The target, a bacterial HTH arsR-type domain-containing protein: MQDPLSLTFAALADPTRRAMLAQLSKGEANVSDLAKPFLKEMSLPAVTKHLKVLEKAGLITKSKEAQWRPCKLNGDGLKDVADWMEQYRVFWEESLDRLDAYLKTVTVKEKPKGKKHGRKK

The starting design, a 68-residue minibinder: SKERLKNLAKRLSKLIQAGKATEELRYEYLYLVIQLARYDPELAFEFLVAYDIDFKEAKKEFEEIINQ

Backbone model:
Amino acid sequence: MQDPLSLTFAALADPTRRAMLAQLSKGEANVSDLAKPFLKEMSLPAVTKHLKVLEKAGLITKSKEAQWRPCKLNGDGLKDVADWMEQYRVFWEESLDRLDAYLKTVTVKEKPKGKKHGRKK
Amino acid sequence: SKERLKNLAKRLSKLIQAGKATEELRYEYLYLVIQLARYDPELAFEFLVAYDIDFKEAKKEFEEIINQ
Repeated sequence: MQDPLSLTFAALADPTRRAMLAQLSKGEANVSDLAKPFLKEMSLPAVTKHLKVLEKAGLITKSKEAQWRPCKLNGDGLKDVADWMEQYRVFWEESLDRLDAYLKTVTVKEKPKGKKHGRKK
Repeated sequence: SKERLKNLAKRLSKLIQAGKATEELRYEYLYLVIQLARYDPELAFEFLVAYDIDFKEAKKEFEEIINQ
């Protein structure tokens, strides 16, 4: 069995599958509605194959709350990867602190605002 | 915490979209987004798919960290 990093990132490596996930982030959908934006470029069986890869990786699931079982994001789908990475938290926390410090230096150098005193046209 | 992760991810996403981030920061962004999923999975998915990440290269980079 592949580790969670390999399994999840292989499923995410395809831009079409990422676009399907982006669509599902807006809400659950049955396969035919989810497929509509992709049908001008691929067949419905090809869409279904992509969805099966996402389901096998645990990134989507079929809703058990509805009889037609629409596809939805699996809220726990990234948990296995996150838990796996947590084992190495010490190495990542220093990187996060450096990132936070770096972003503060970039923010100080950005032009703050175009605040104008009360003029309208 | 959730608020720290969320704020860092938003800031870094803007830098990446503007082309001002190094490749290393893109992998830090990915780490942040994955950790955010513990608290807000829908927002984490939004950030995860916001731009074209090279997940094959990201996997390699994360594996190198583990092997140190």

The site was largely helical and hydrophobic, taking in the target's Phe9, Leu12, Leu78, Met85, Trp92 and Leu99, along with charged residues such as Arg18, Asp83 and Asp97. All structures and outcomes here came from computation, with nothing measured in the laboratory. Each trial mutated the parent, the best design up to that point, and was compared with it.

Trial 1, F45L/D52F, ranked worse. The binder's Phe45, in helix 3, had rested against target Leu21, Leu59, Leu73 and Leu78, while its loop residue Asp52 formed a salt bridge with target Arg18. The variant could not be placed reliably, but a smaller side chain at 45 and the missing charge at 52 were both plausible costs.

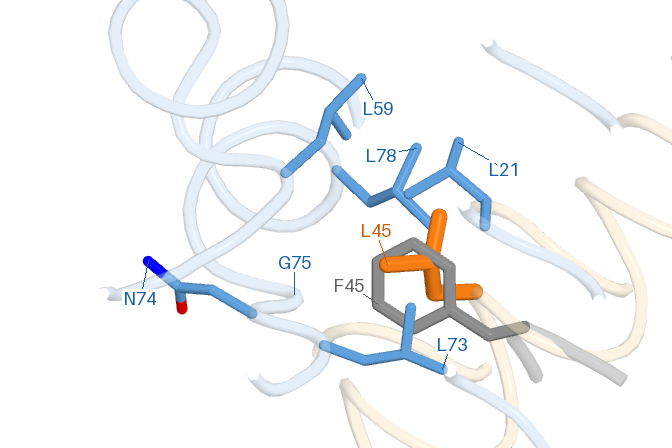
F45L near target Leu21, Leu59, Leu73 and Leu78, with the old side chain gray, the new one orange and target residues blue. Here and below, any dashes link polar atoms that lie close in one sampled model; the text goes by what most predictions agree on, which may be fewer bonds.

Trial 2, I34K/R38H/P41D/D52N, ranked far worse and gave no dependable model of the complex. In helix 2, Ile34 had sat among target Phe9, Val81, Ala82 and Met85, probably a poor place for lysine's charge. The other mutations replaced the partners of target Asp83, Gly75 and Arg18, so blame could not be assigned.

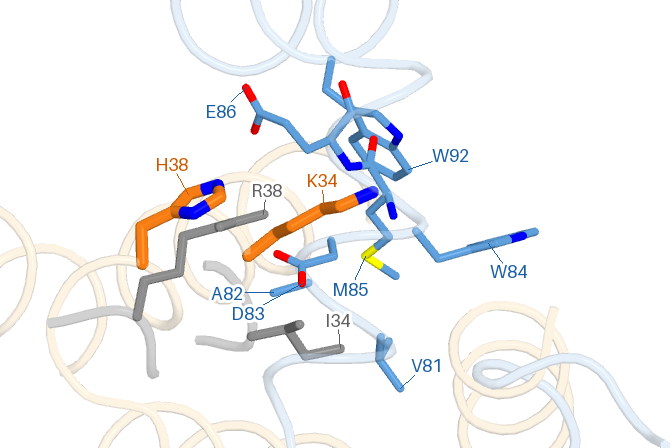
I34K and R38H, laid onto the parent's pose, near target Val81, Ala82, Asp83 and Met85.

In trial 3, R38K/E46Y left the ranking about the same, and the parent stayed. Arg38 had a salt bridge to target Asp83 and a hydrogen bond to the backbone of target Ala82. Lysine lost both but still touched Ala82 and paired with target Glu86, suggesting that either cation could serve. Glu46 had only grazed the target, and tyrosine made no lasting contact.

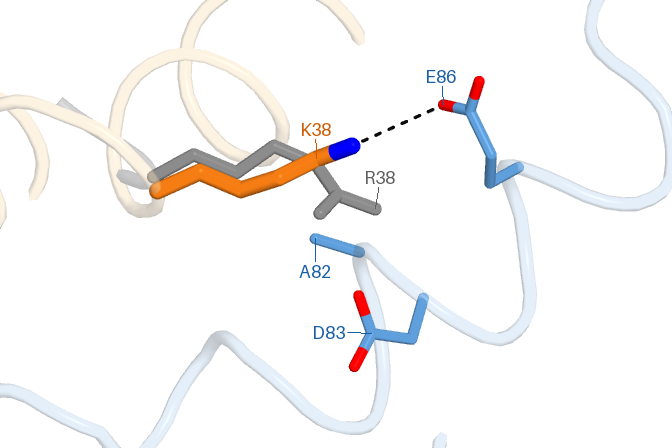
R38K with target Ala82, Asp83 and Glu86.

With F55Y/K59Y in trial 4, computed binding went up, and this design became the parent. In helix 4, Tyr55 kept phenylalanine's contacts with target Phe9, Leu12, Ala13 and Arg18. Tyr59 retained lysine's contacts with target Leu5, Ser6 and Phe9, and also hydrogen-bonded to target Asp3. A ring with a polar tip may suit this mixed surface, although neither mutation was tried alone.

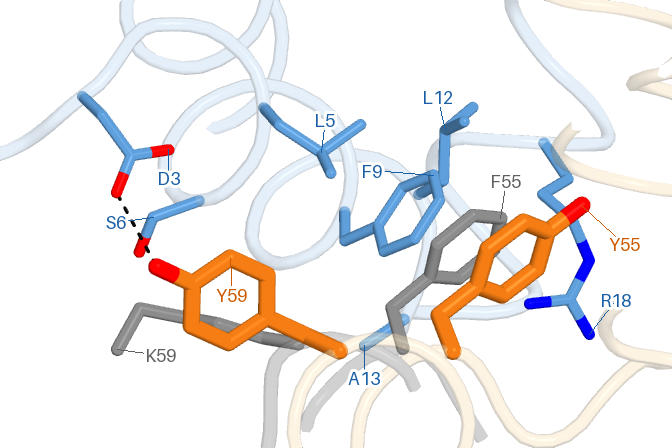
F55Y and K59Y with target Asp3, Leu5, Ser6, Phe9, Leu12, Ala13 and Arg18.

Trial 5, K56E/E63Q, probably ranked worse and was not kept. Glu56 brushed target Ala13 as lysine had, and Gln63 came lightly against target Asp3 and Ser6, where glutamate had held no stable contact. Nearby, the binder's Tyr59 lost its hydrogen bond to Asp3, which may have mattered.

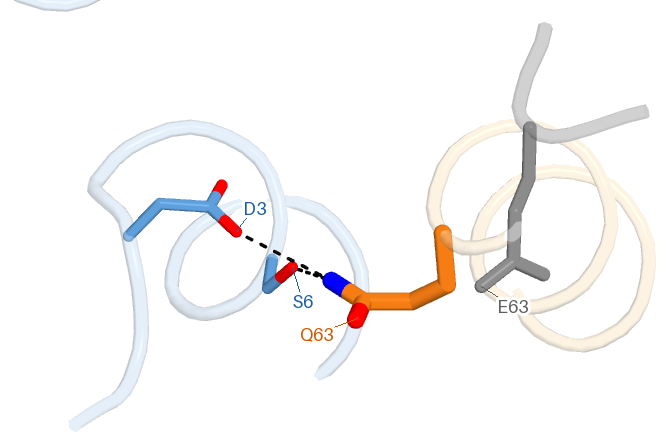
E63Q beside target Asp3 and Ser6.

Y31R/L32F ranked far worse in trial 6, leaving the binder's placement uncertain. These helix 2 positions had faced hydrophobic surface: Tyr31 against target Phe9 and Phe91, and Leu32 against target Leu96 and Leu99. Arginine may have brought charge among the rings, or phenylalanine may have crowded the leucines.

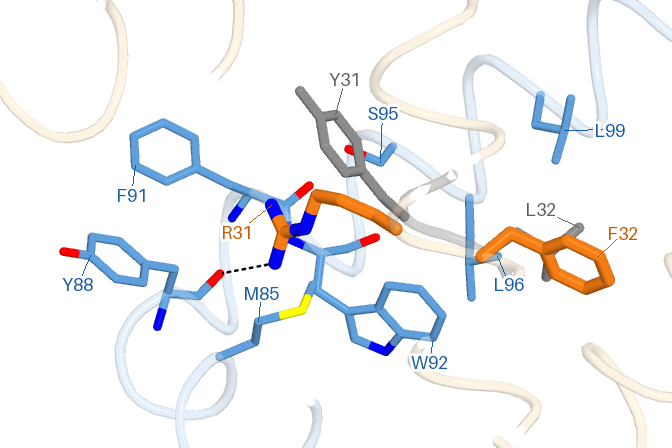
Y31R and L32F near target Phe91, Trp92, Leu96 and Leu99.

In trial 7, I34V/A58G sent computed binding sharply down, and no trustworthy complex emerged. The binder's Ile34 and Ala58 had both touched target Phe9. Each mutation removed a carbon, possibly loosening the fit around that ring, and glycine also tends to destabilize helices.

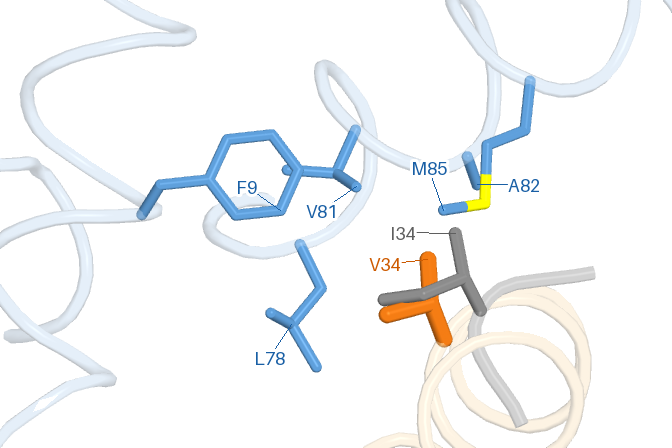
I34V near target Phe9, Val81, Ala82 and Met85.

Trial 8, R11K/Q35M/L48F/I66V, ranked far worse. In the parent, Arg11 had paired with target Asp100, Gln35 lay against target Trp92, Leu48 met target Leu12 and Leu78, and Ile66 touched target Tyr88. The mutations looked mild, yet altered reach or bulk across all four helices. Without a reliable structure, the cause stayed unclear.

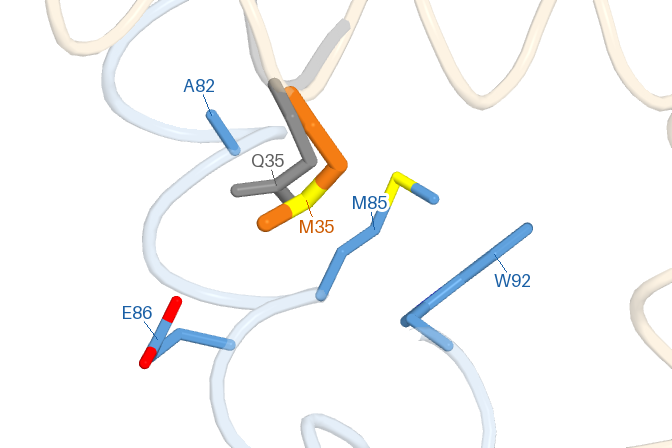
Q35M near target Ala82, Met85, Glu86 and Trp92.

For A37D/I65M, trial 9, predicted binding fell steeply and the docking was unresolved. The binder's Ala37 had nestled against target Leu78, and its Ile65 against target Phe91. Burying a carboxylate beside leucine seemed the likelier problem, since methionine remained hydrophobic.

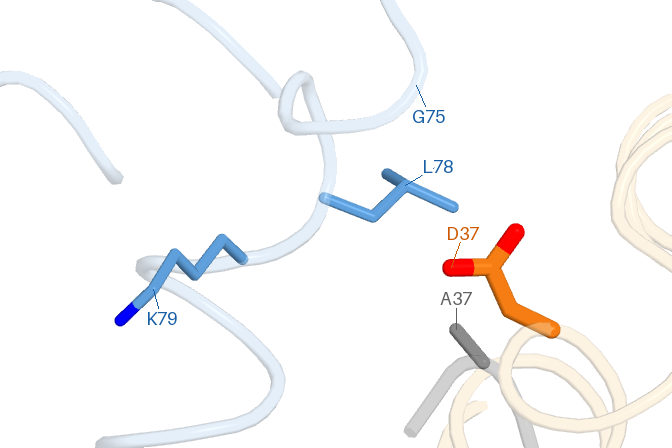
A37D near target Gly75, Leu78 and Lys79.

Trial 10, R4K/L25I/Y55A/K56A, ranked far worse, with no credible arrangement of the two proteins. Alanine removed the Tyr55 ring that had spanned target Phe9, Leu12, Ala13 and Arg18, a likely loss. However, Arg4 had also paired with target Asp97, and Leu25 had touched target Leu99 and Tyr102. Lys56 had little contact to lose.

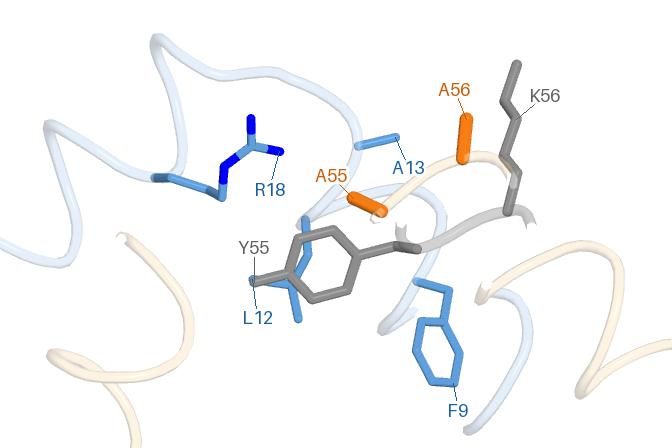
Y55A and K56A near target Phe9, Leu12, Ala13 and Arg18.

Computed binding went down with L25E/Y55M in trial 11. Met55 still reached target Leu12 and Ala13 but lost Phe9 and Arg18, suggesting that a flexible chain covered this patch less well than a ring. Glu25 gave up leucine's contact with target Leu99 and only skimmed target Tyr102.

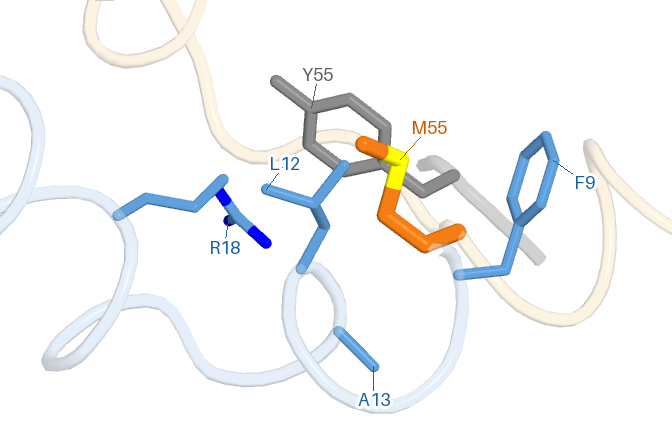
Y55M with target Phe9, Leu12, Ala13 and Arg18.

Trial 12, E28Q/V49T/K56E/E63Q, ranked far better and became the parent. Thr49, in helix 3, lay against target Arg18 and Leu21, whereas valine had met Leu21 and Ala22. Gln28 gave up glutamate's salt bridge with target Arg98, staying only loosely near it. Glu56 made no stable contact, and Gln63 grazed target Asp3.

These contacts did not readily explain so large a gain. Because K56E/E63Q had probably hurt in trial 5, the benefit may have come from E28Q, V49T or the combination.

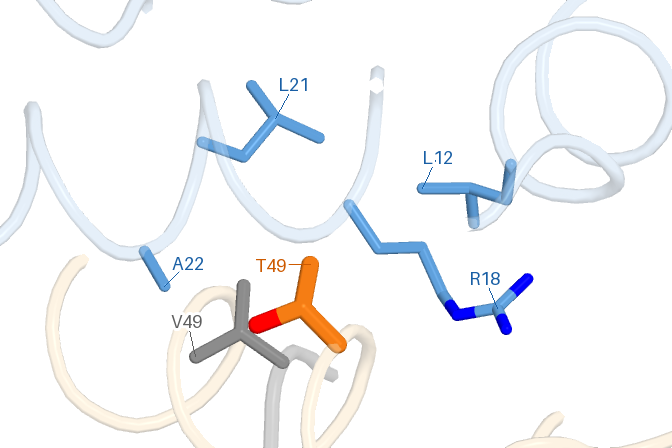
V49T with target Leu12, Arg18, Leu21 and Ala22.

R11M/L25F/L30M/I66K, in trial 13, ranked far worse. Met11, in helix 1, kept arginine's contact with target Leu103 but lost its hydrogen bond to target Thr107. Lys66 still touched target Tyr88 but no longer Phe91. Met30 stayed on target Phe9, and Phe25 sat more firmly on target Leu99 and Tyr102, apparently too little compensation.

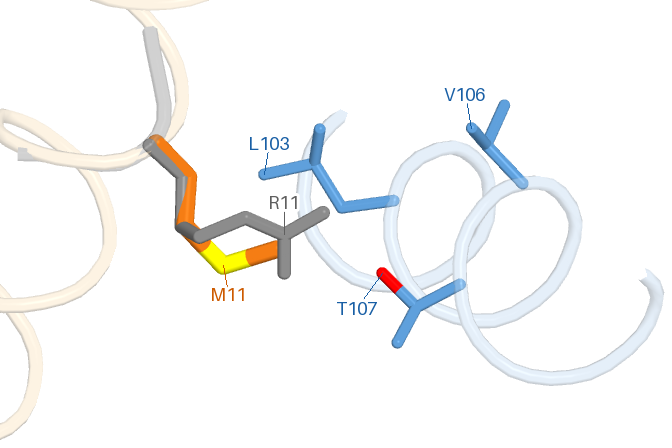
R11M with target Leu103, Val106 and Thr107.

In trial 14, R11Y/L12A/D52K/F62Y lowered computed binding greatly. Tyr11 lost the bond to target Thr107, Ala12 no longer reached target Leu99, and Lys52 broke the salt bridge with target Arg18. Tyr62 kept target Leu5 but traded Trp84, Met85, Tyr88 and Phe91 for Phe9 and Trp92. Any of these changes could have contributed.

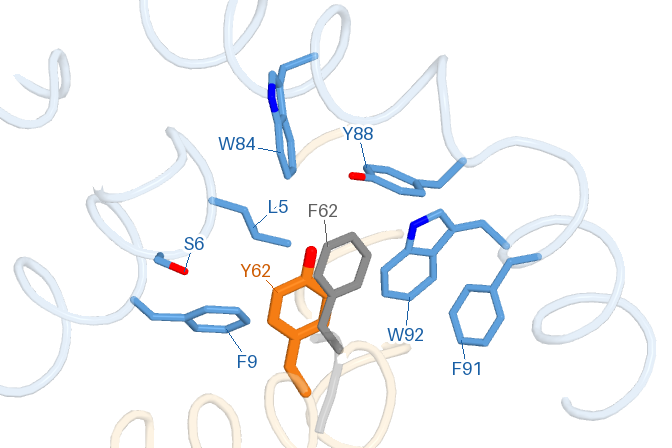
F62Y among target Leu5, Phe9, Trp84, Tyr88, Phe91 and Trp92.

Trial 15, E57K/I66N, ranked far worse. The binder's position 57 had no lasting target contact before or after. Asn66 kept target Tyr88 and gained a hydrogen bond to target Trp92, but lost Phe91, while the binder's Phe62 left target Trp84 and Tyr88. The new bond probably could not replace isoleucine's hydrophobic fit.

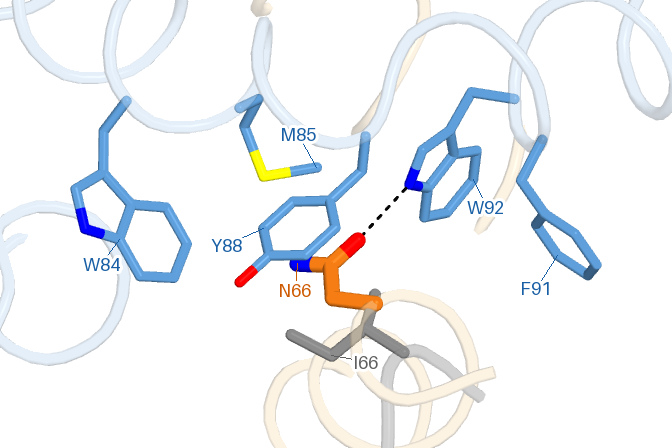
I66N among target Trp84, Tyr88, Phe91 and Trp92.

With R4K/R11K/F45M/D52Y, trial 16 ranked far worse and yielded no convincing complex. Arg4 had paired with target Asp97 and Asp100, Arg11 had bonded to target Thr107, Phe45 had lain against target Leu59, Leu73 and Leu78, and Asp52 had paired with target Arg18. Shorter cations, a lost ring and a lost negative charge were all possible causes.

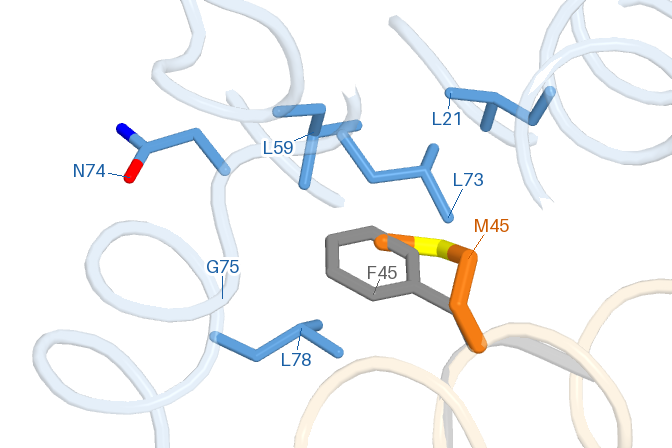
F45M near target Leu59, Leu73, Asn74 and Leu78.

The best design came from trial 12. It carried E28Q/V49T/F55Y/K56E/K59Y/E63Q and ranked far better than the start, with a confidently predicted interface.

Its sequence: SKERLKNLAKRLSKLIQAGKATEELRYQYLYLVIQLARYDPELAFEFLTAYDIDYEEAYKEFQEIINQ

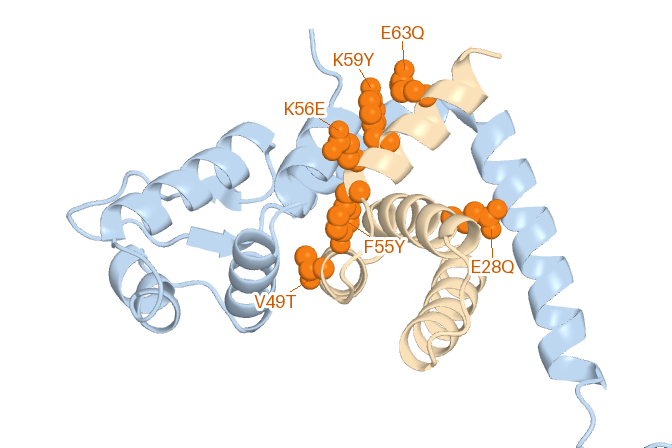
The whole final complex, with the target pale blue, the binder pale orange and side chains that differ from the start as orange spheres.

The predictions favored close hydrophobic cover of the target's Phe9 by the binder's Leu30, Tyr31, Ile34, Ala58, Tyr55 and Tyr59, the last also bonding to target Asp3. They favored the binder's Ala37, Phe45 and Leu48 around target Leu78, its Phe62, Ile65 and Ile66 against target Phe91, and its leucines at 12 and 32 against target Leu99 and Leu96.

Among polar residues, the preferred binder had arginines at 4 and 11 toward target Asp97, Asp100 and Thr107, a cation at 38 near target Asp83 and Glu86, and Asp52 opposite target Arg18. Gln28 and Thr49 were favored as part of a set.

Since mutations always came in groups, the warnings are inferences. The predictions argued against charge at binder positions 31, 34 and 37, polar residues at 66, loss of the rings at 45 and 55, and replacement of Asp52 or Arg11.